Mutational analysis of a minibinder against a Listeria DUF7352 domain-containing protein

The surface that the binder covered on its target, a DUF7352 domain-containing protein from Listeria, ran from a patch of β-strands along an extended, largely nonpolar loop to a short helix near the C-terminus. The binder was a helical miniprotein of 84 residues. All structures and changes in binding described here were computational predictions, and none was checked by experiment.

Target sequence: MNLKIYKYPLAIKDSQVITLPAESTVLSIKNQHEVPVLYAAVNTACEIEGYVNIECRGTGQMLNGKEVTEITETLLFKNGNLVLHFFAQKFPQVVRPQIKNFEEENE

Starting binder sequence: NKGFSIEKAVEKIVKELRKALEKDPENPAKNMKKALKKLLRTMKKNGVSEEEMLKGALKLQIALLQEFGAGNEEMTDAIREVFQ

Predicted complex (target, then binder):
């Protein structure tokens, strides 16, 4: 078991999914030089993939219910002129999709 | 493709799936498989890379869990079966 803290740079977009070791814990999301960065404690020896869903909303933006999360962070960008709210949730039920079946059907 | 949004495509497919499940509630896995096939076909037609297609499929899986999986083990199992 090799526990380390890794960082995962995020895009500024309404929704995204990141891949990390399944044996992991999301610690925080912070502004690092104008980039939103997710920090997680991960077992680097874990070969099983895990997935974190990331939603991002501005102040005053309507929420659609996808913002029920384990980690919530408000980040200030551009000296406070841009305020973004990030919502992160791990989904242990999610499996790596087998898109190979789609290709076989259309041959 | 810069004009194509995976997130918007997933949202549209989930809305269509909800209506399909209302009309055919006894076949959730069948309708979810159709939804996945539609997403994959749409992404491929728009020149989405294989890596980004995997991310799109992951996003659909999460969206289905969010929309249909809360407190519903049968639906959660159907989602897992379709994507594995």
């Amino acid at each position: 078991m090799n526990l380390k803290i890794y960082k995962y740079p995020l895009a500024i977009k309404d929704s995204q999914v990141i891949t990390l070791p399944a044996e992991s814990t999301v610690l925080s999301i912070k502004n690092q030089h104008e980039v939103p960065v997710l920090y997680a404690a991960v077992n680097t020896a874990c070969e099983i993939e895990g997935y974190v869903n990331i939603e991002c909303r501005g102040t005053g933006q309507m929420l659609n219910g996808k913002e029920v999360t384990e980690i919530t962070e408000t980040l200030l960008f551009k000296n406070g002129n841009l305020v973004l709210h990030f919502f992160a949730q791990k989904f242990p039920q999610v499996v790596r999709p087998q898109i190979k079946n789609f290709e076989e059907e259309n041959e | 493709n810069k004009g194509f949004s995976i997130e918007k495509a997933v949202e549209k497919i989930v809305k269509e799936l909800r209506k399909a499940l209302e009309k055919d509630p006894e076949n959730p896995a069948k309708n979810m498989k159709k939804a996945l096939k539609k997403l994959l076909r749409t992404m491929k037609k728009n020149g989405v890379s294989e890596e980004e297609m995997l991310k799109g499929a992951l996003k659909l899986q999460i969206a289905l869990l969010q929309e249909f999986g809360a407190g519903n083990e049968e639906m959660t199992d159907a989602i897992r079966e379709v994507f594995q």

In the starting complex, binder helix 3 lay across the target's strands, around V17, Y51 and N53, and the loop from F91 to P97. Helix 4 met that loop from V95 to Q98, while helix 2 faced target I99, F102 and E105. A script chose the mutations. Each variant was built from, and compared with, the best design so far, termed the reference, which was initially the starting binder. Mutations always refer to binder positions.

1. The combination of R41→F, L58→R and R80→V was far less likely to bind, by the model. In the reference, L58 of helix 3 rested against target Y51 and P97, R80 of helix 4 lay on target V95, and R41 of helix 2 only grazed target N106. The variant could not be placed reliably on the target. A charge in the nonpolar site of L58 was a plausible cause, although the mutations were not tested separately.

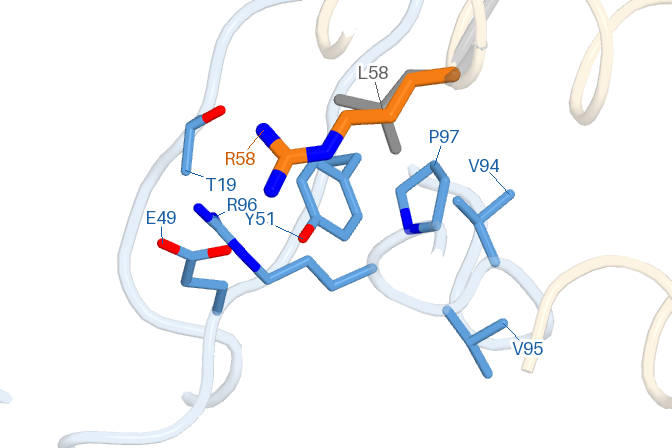
L58→R, overlaid on the earlier pose near target Y51 and P97, with the old side chain in gray, the new one in orange and target residues in blue. These views use one predicted model apiece and draw its polar contacts as dashes; the description keeps to bonds found in a majority of the models.

2. With L40→M, L54→P and K59→Y, the predicted likelihood of binding fell steeply. Binder L40 had covered target I99 and F102, and L54 had lain against target R96 and P97. Binder K59 had hydrogen-bonded to target S15 and N53 and formed a salt bridge with E55. No dependable complex emerged. Proline may have distorted helix 3, since it lacks the amide hydrogen needed for helical bonding, but removing the lysine could also have contributed.

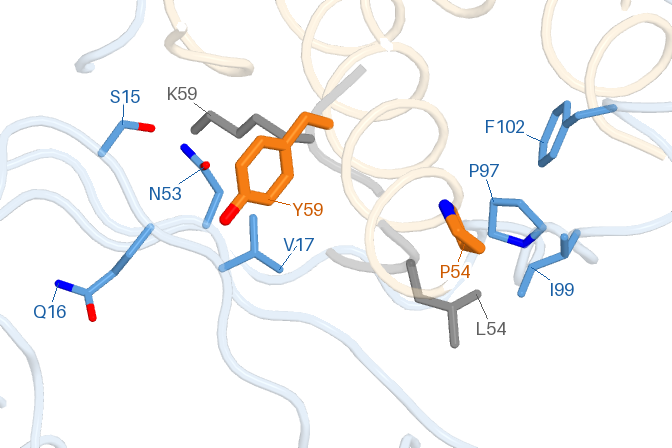
K59→Y and L54→P, shown with target residues including S15, N53 and P97.

3. The model rated a variant carrying E11→L, K44→N and I62→E as much less likely to bind. Of the original residues, only I62 on helix 3 had touched the target consistently, sitting among its V17, N53 and F91. The variant had no well-defined binding mode, perhaps because a carboxylate was costly to strip of water in this largely nonpolar site.

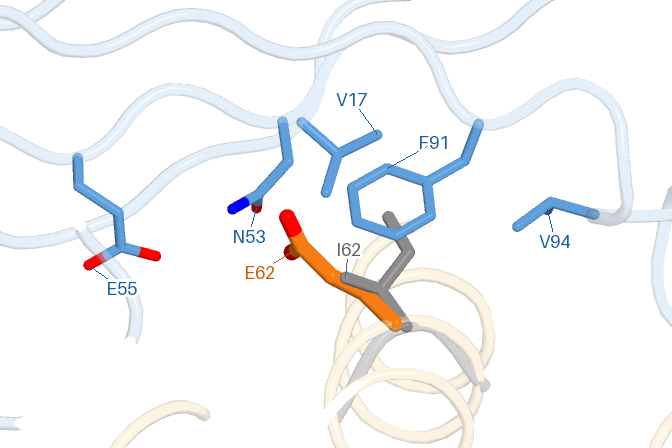
I62→E, superimposed on the earlier pose beside target V17, N53, E55 and F91.

4. K37→R alone left the binder about as likely to bind, by the model. Like the lysine, the arginine on helix 2 leaned on target F102 and formed a salt bridge with target E105. The two long, positively charged side chains appeared interchangeable here, and the reference was retained.

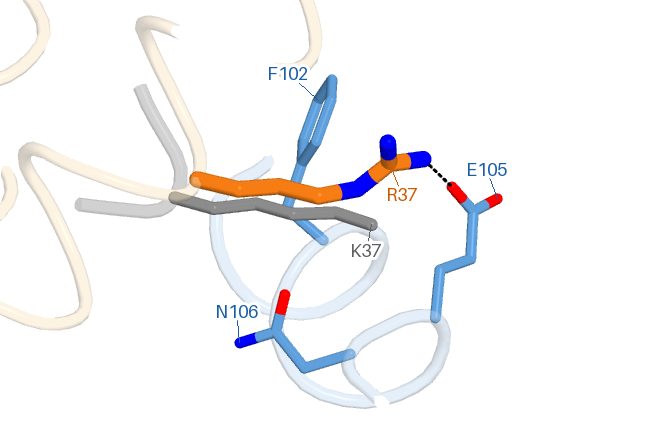
K37→R beside target F102, E105 and N106.

5. The single mutation I62→R made binding far less likely in the model. A compact hydrophobic residue that had fitted against target V17, N53 and F91 became long and charged, and the binder no longer took up a reliable position. Charge of either sign had now accompanied a large loss at this position, suggesting that the site called for a nonpolar side chain.

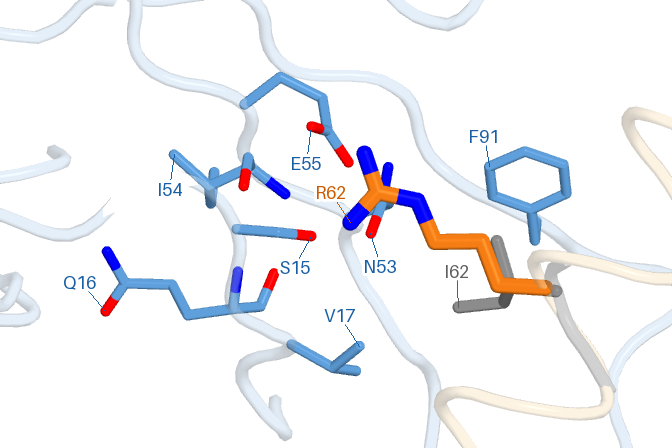
I62→R, laid onto the earlier pose among target V17, N53, E55 and F91.

6. After F83→I, the binder was predicted to be much less likely to bind. F83, on helix 4, had rested on target P97 while its backbone hydrogen-bonded to that of target Q98. Isoleucine touched target V95 and P97, but the backbone bond was absent. Hydrophobicity alone thus seemed insufficient, and the flat ring may have both matched the proline and positioned the main chain.

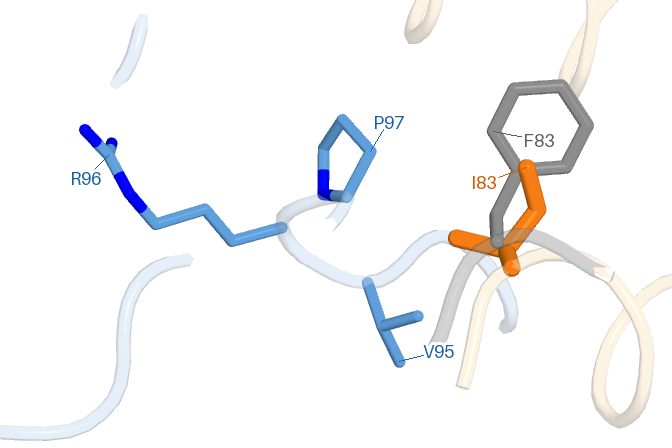
F83→I next to target V95, R96 and P97.

7. Together, L36→Y, K37→R and L65→V made the binder more likely to bind, by the model, and all were carried into a new reference. L36 on helix 2 had made no lasting contact, whereas tyrosine hydrogen-bonded to the backbone of target Q98 and lay against F102. Binder R37 touched target F102 and E107, without the salt bridge to E105, and V65 preserved the leucine's contacts with target F91 and Q93. Because K37→R had been neutral alone, the tyrosine was an attractive explanation, but its effect was not separated from that of L65→V.

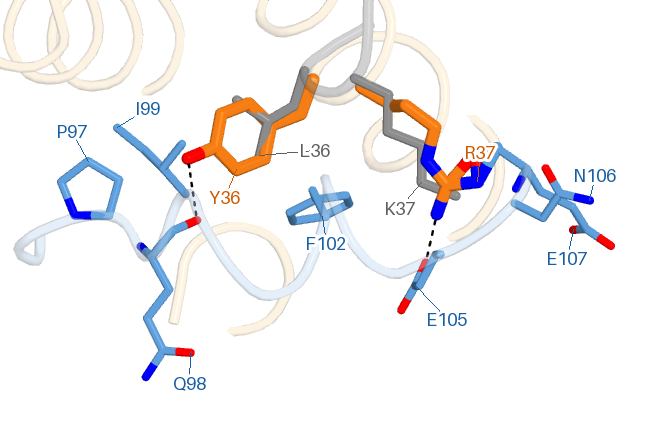
K37→R and L36→Y, with target residues including Q98, F102, E105 and E107.

8. K33→R produced no appreciable change in the modelled likelihood of binding and was not adopted. The lysine, on helix 2, had contacted target F102 and paired with target E105, whereas the arginine engaged neither consistently. These interactions therefore seemed dispensable, as salt bridges exposed to water often are.

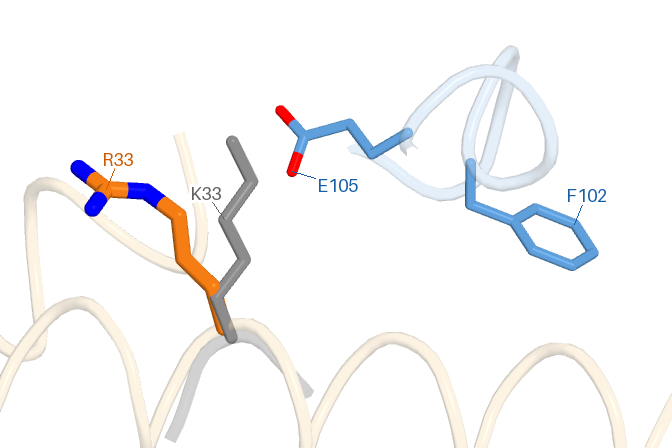
K33→R near target F102 and E105.

9. A variant combining K59→L, Q61→W and I62→S was far less likely to bind, according to the model. In the reference, K59 hydrogen-bonded to target S15, Q61 touched target V94 and bonded to the backbone of V95, and I62 nestled against target V17, N53, F91 and V94. No trustworthy arrangement was found for the variant. Lost hydrogen bonds, the bulk of tryptophan and a gap left by serine could each have unseated helix 3.

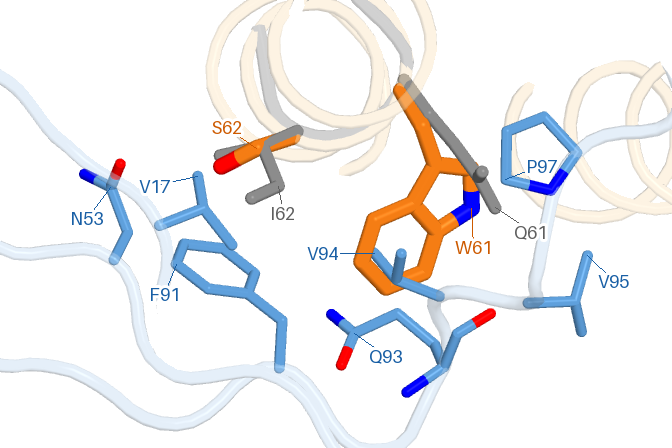
Q61→W and I62→S, overlaid on the earlier pose with target V17, F91, V94 and V95.

10. K55→Q raised the predicted likelihood of binding, and this variant became the reference. The lysine on helix 3 had lacked a stable partner, but glutamine lay against target V17 and hydrogen-bonded to its backbone. Binder L58 also gained contact with V17, while L54 lost contact with target R96. A neutral amide is well suited to pairing with a strand's free backbone groups, and this attachment probably accounted for the gain.

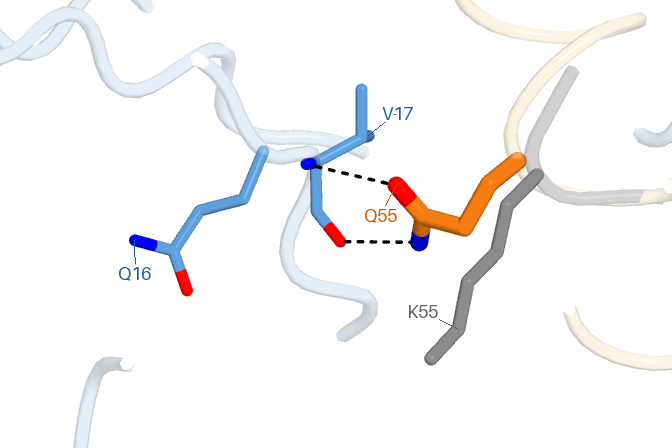
K55→Q alongside target Q16 and V17.

11. By the model, R80→Q left binding neither more nor less likely. Glutamine maintained the arginine's contact with target V95 and added a hydrogen bond to the backbone of target Q93. The new bond brought no evident benefit, possibly because it merely replaced one with water, and the reference kept R80.

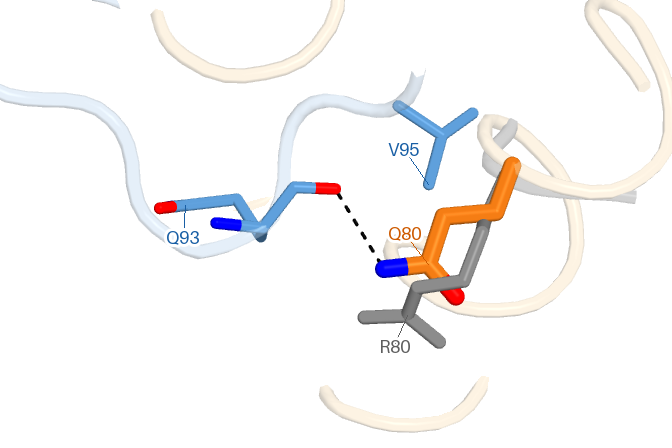
R80→Q with target Q93 and V95.

12. Introducing Y36→S, R41→K and I62→W made predicted binding much less likely. Serine still touched target F102 but lacked the tyrosine's bond to Q98, and neither residue at binder position 41 made steady contact. Tryptophan remained on target N53 and F91 but reached Q89 in place of V17. Nearby, binder V65 moved from target F91 to P92, and K59 ceased to rest on target S15. These shifts suggested that the large ring had displaced helix 3, although losing the tyrosine may have added to the cost.

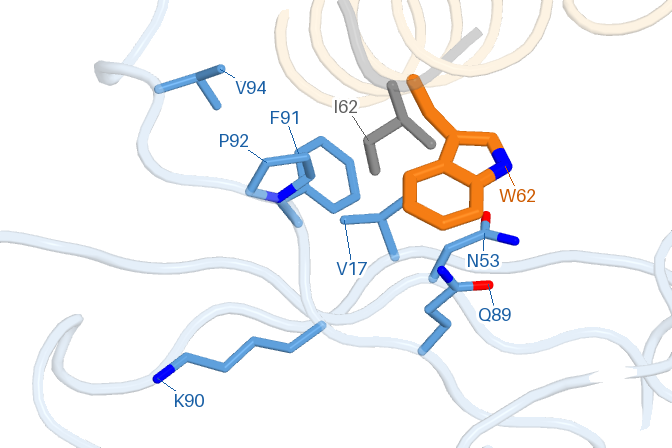
I62→W among target residues including V17, N53, Q89 and F91.

13. The V82→A variant was roughly as likely to bind as the reference in the model, and it was set aside. Neither side chain at this helix 4 position engaged the target steadily. Elsewhere, binder Y36 and R37 lost their packing against target F102, as did binder M53 against target I99. The contacts did not explain why these losses carried no penalty.

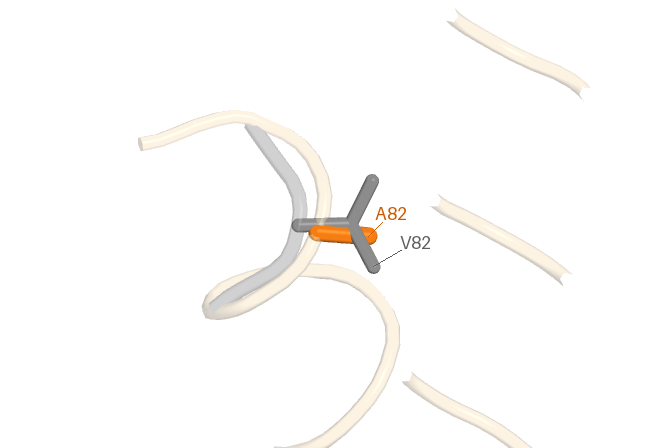
V82→A, with no target residue near enough to be drawn.

14. L40→Y, R41→G and F83→H gave a binder that the model judged less likely to bind. Y40 stayed on target I99 and F102, and position 41 still had no regular partner. Histidine touched target V95 and P97 and hydrogen-bonded to the Q98 backbone, preserving much of the phenylalanine's role. However, binder Y36 lost its own bond to Q98, and binder M53 and Q84 parted from target I99 and V95, respectively. The larger tyrosine or flexible glycine might have disturbed helix 2, or the more polar ring might have suited P97 less well.

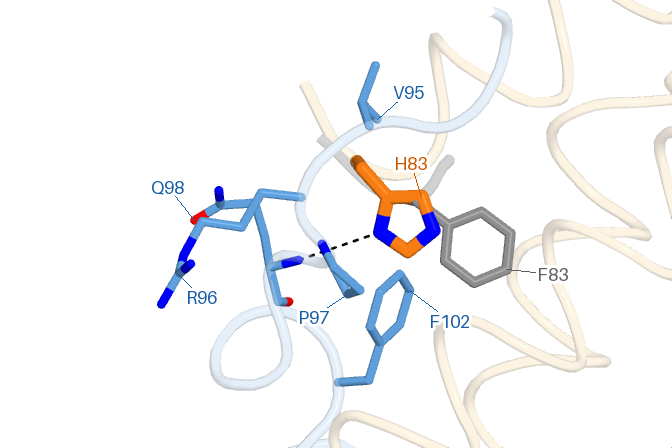
F83→H beside target residues including V95, P97 and Q98.

15. Combining R41→M, A57→P and R80→F sharply lowered the modelled likelihood of binding. Methionine gained a contact with target F102, while P57 and F80 lay on target P97 and V95, as their predecessors had. Binder M53, T76 and Q84 lost touch with target I99, Q93 and V95, respectively. Strain from a proline within helix 3 was a reasonable suspicion, but the phenylalanine could also have shifted helix 4.

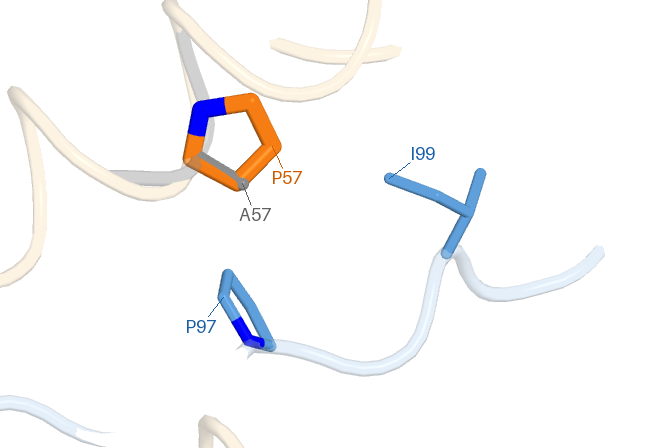
A57→P next to target P97 and I99.

16. The variant bearing E11→W, R37→F and L40→E was less likely to bind, by the model. E11 on helix 1 had only brushed target K66, and tryptophan found no steady partner, while F37 kept the arginine's contact with target F102. The clearest change was at binder position 40, where leucine had sat firmly against target I99 and F102 but glutamate merely skimmed the stretch between them. A charge facing these nonpolar side chains was the likeliest cause, though it was not isolated.

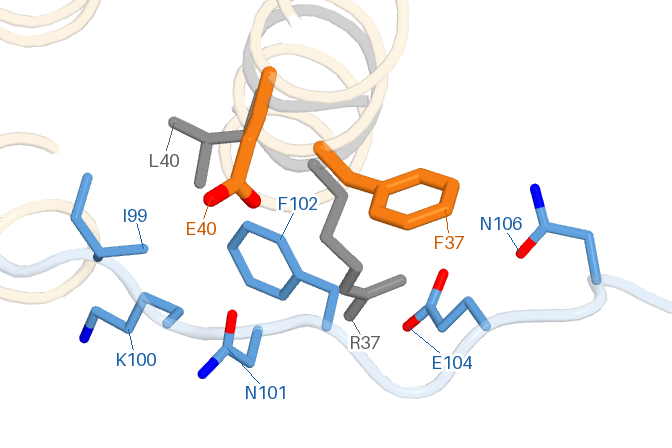
R37→F and L40→E, with target residues including I99, K100, N101 and F102.

The best design overall was variant 10, which carried L36→Y, K37→R, K55→Q and L65→V. By the model, it was far more likely to bind than the starting binder, and its interface was predicted with confidence.

Final binder sequence: NKGFSIEKAVEKIVKELRKALEKDPENPAKNMKKAYRKLLRTMKKNGVSEEEMLQGALKLQIALVQEFGAGNEEMTDAIREVFQ

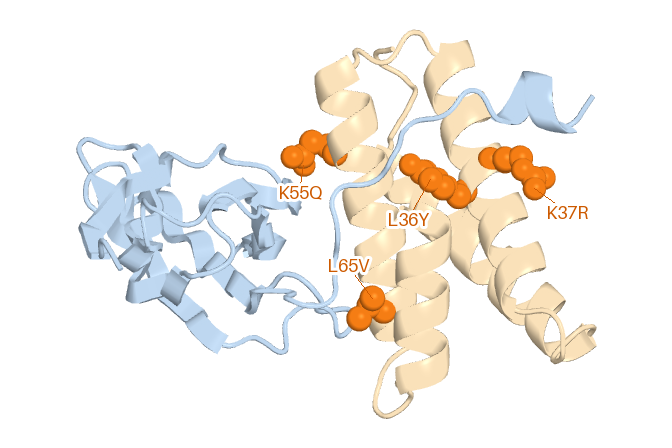
The whole final complex, with the target in pale blue, the binder in pale orange and the side chains that differ from the start as orange spheres.

Taken together, the predictions favored an intact helix 3 presenting a nonpolar face to the target's strands and loop. The clearest preference was for a medium-sized hydrophobic residue at binder position 62, where isoleucine met target V17, N53 and F91. Binder L54, A57 and L58 gathered around target P97, joined from helix 4 by F83, which was strongly preferred to isoleucine. On helix 2, L40 supplied a nonpolar partner for target I99 and F102.

Around this core, the predictions favored neutral groups that hydrogen-bonded to the target's backbone. The evidence was direct for binder Q55 with target V17 and suggestive for Y36 with target Q98, while the bonds from binder Q61 to V95 and from F83 to Q98 were present in both the starting and final designs. An additional bond from position 80 brought no gain, and binder positions 33, 37 and 82 also tolerated conservative changes. The predictions argued most directly against arginine at position 62 and isoleucine at position 83. Less certainly, since these mutations came in combinations, they disfavored acidic, very small or very bulky residues at 62, charges at 40 and 58, and proline within helix 3.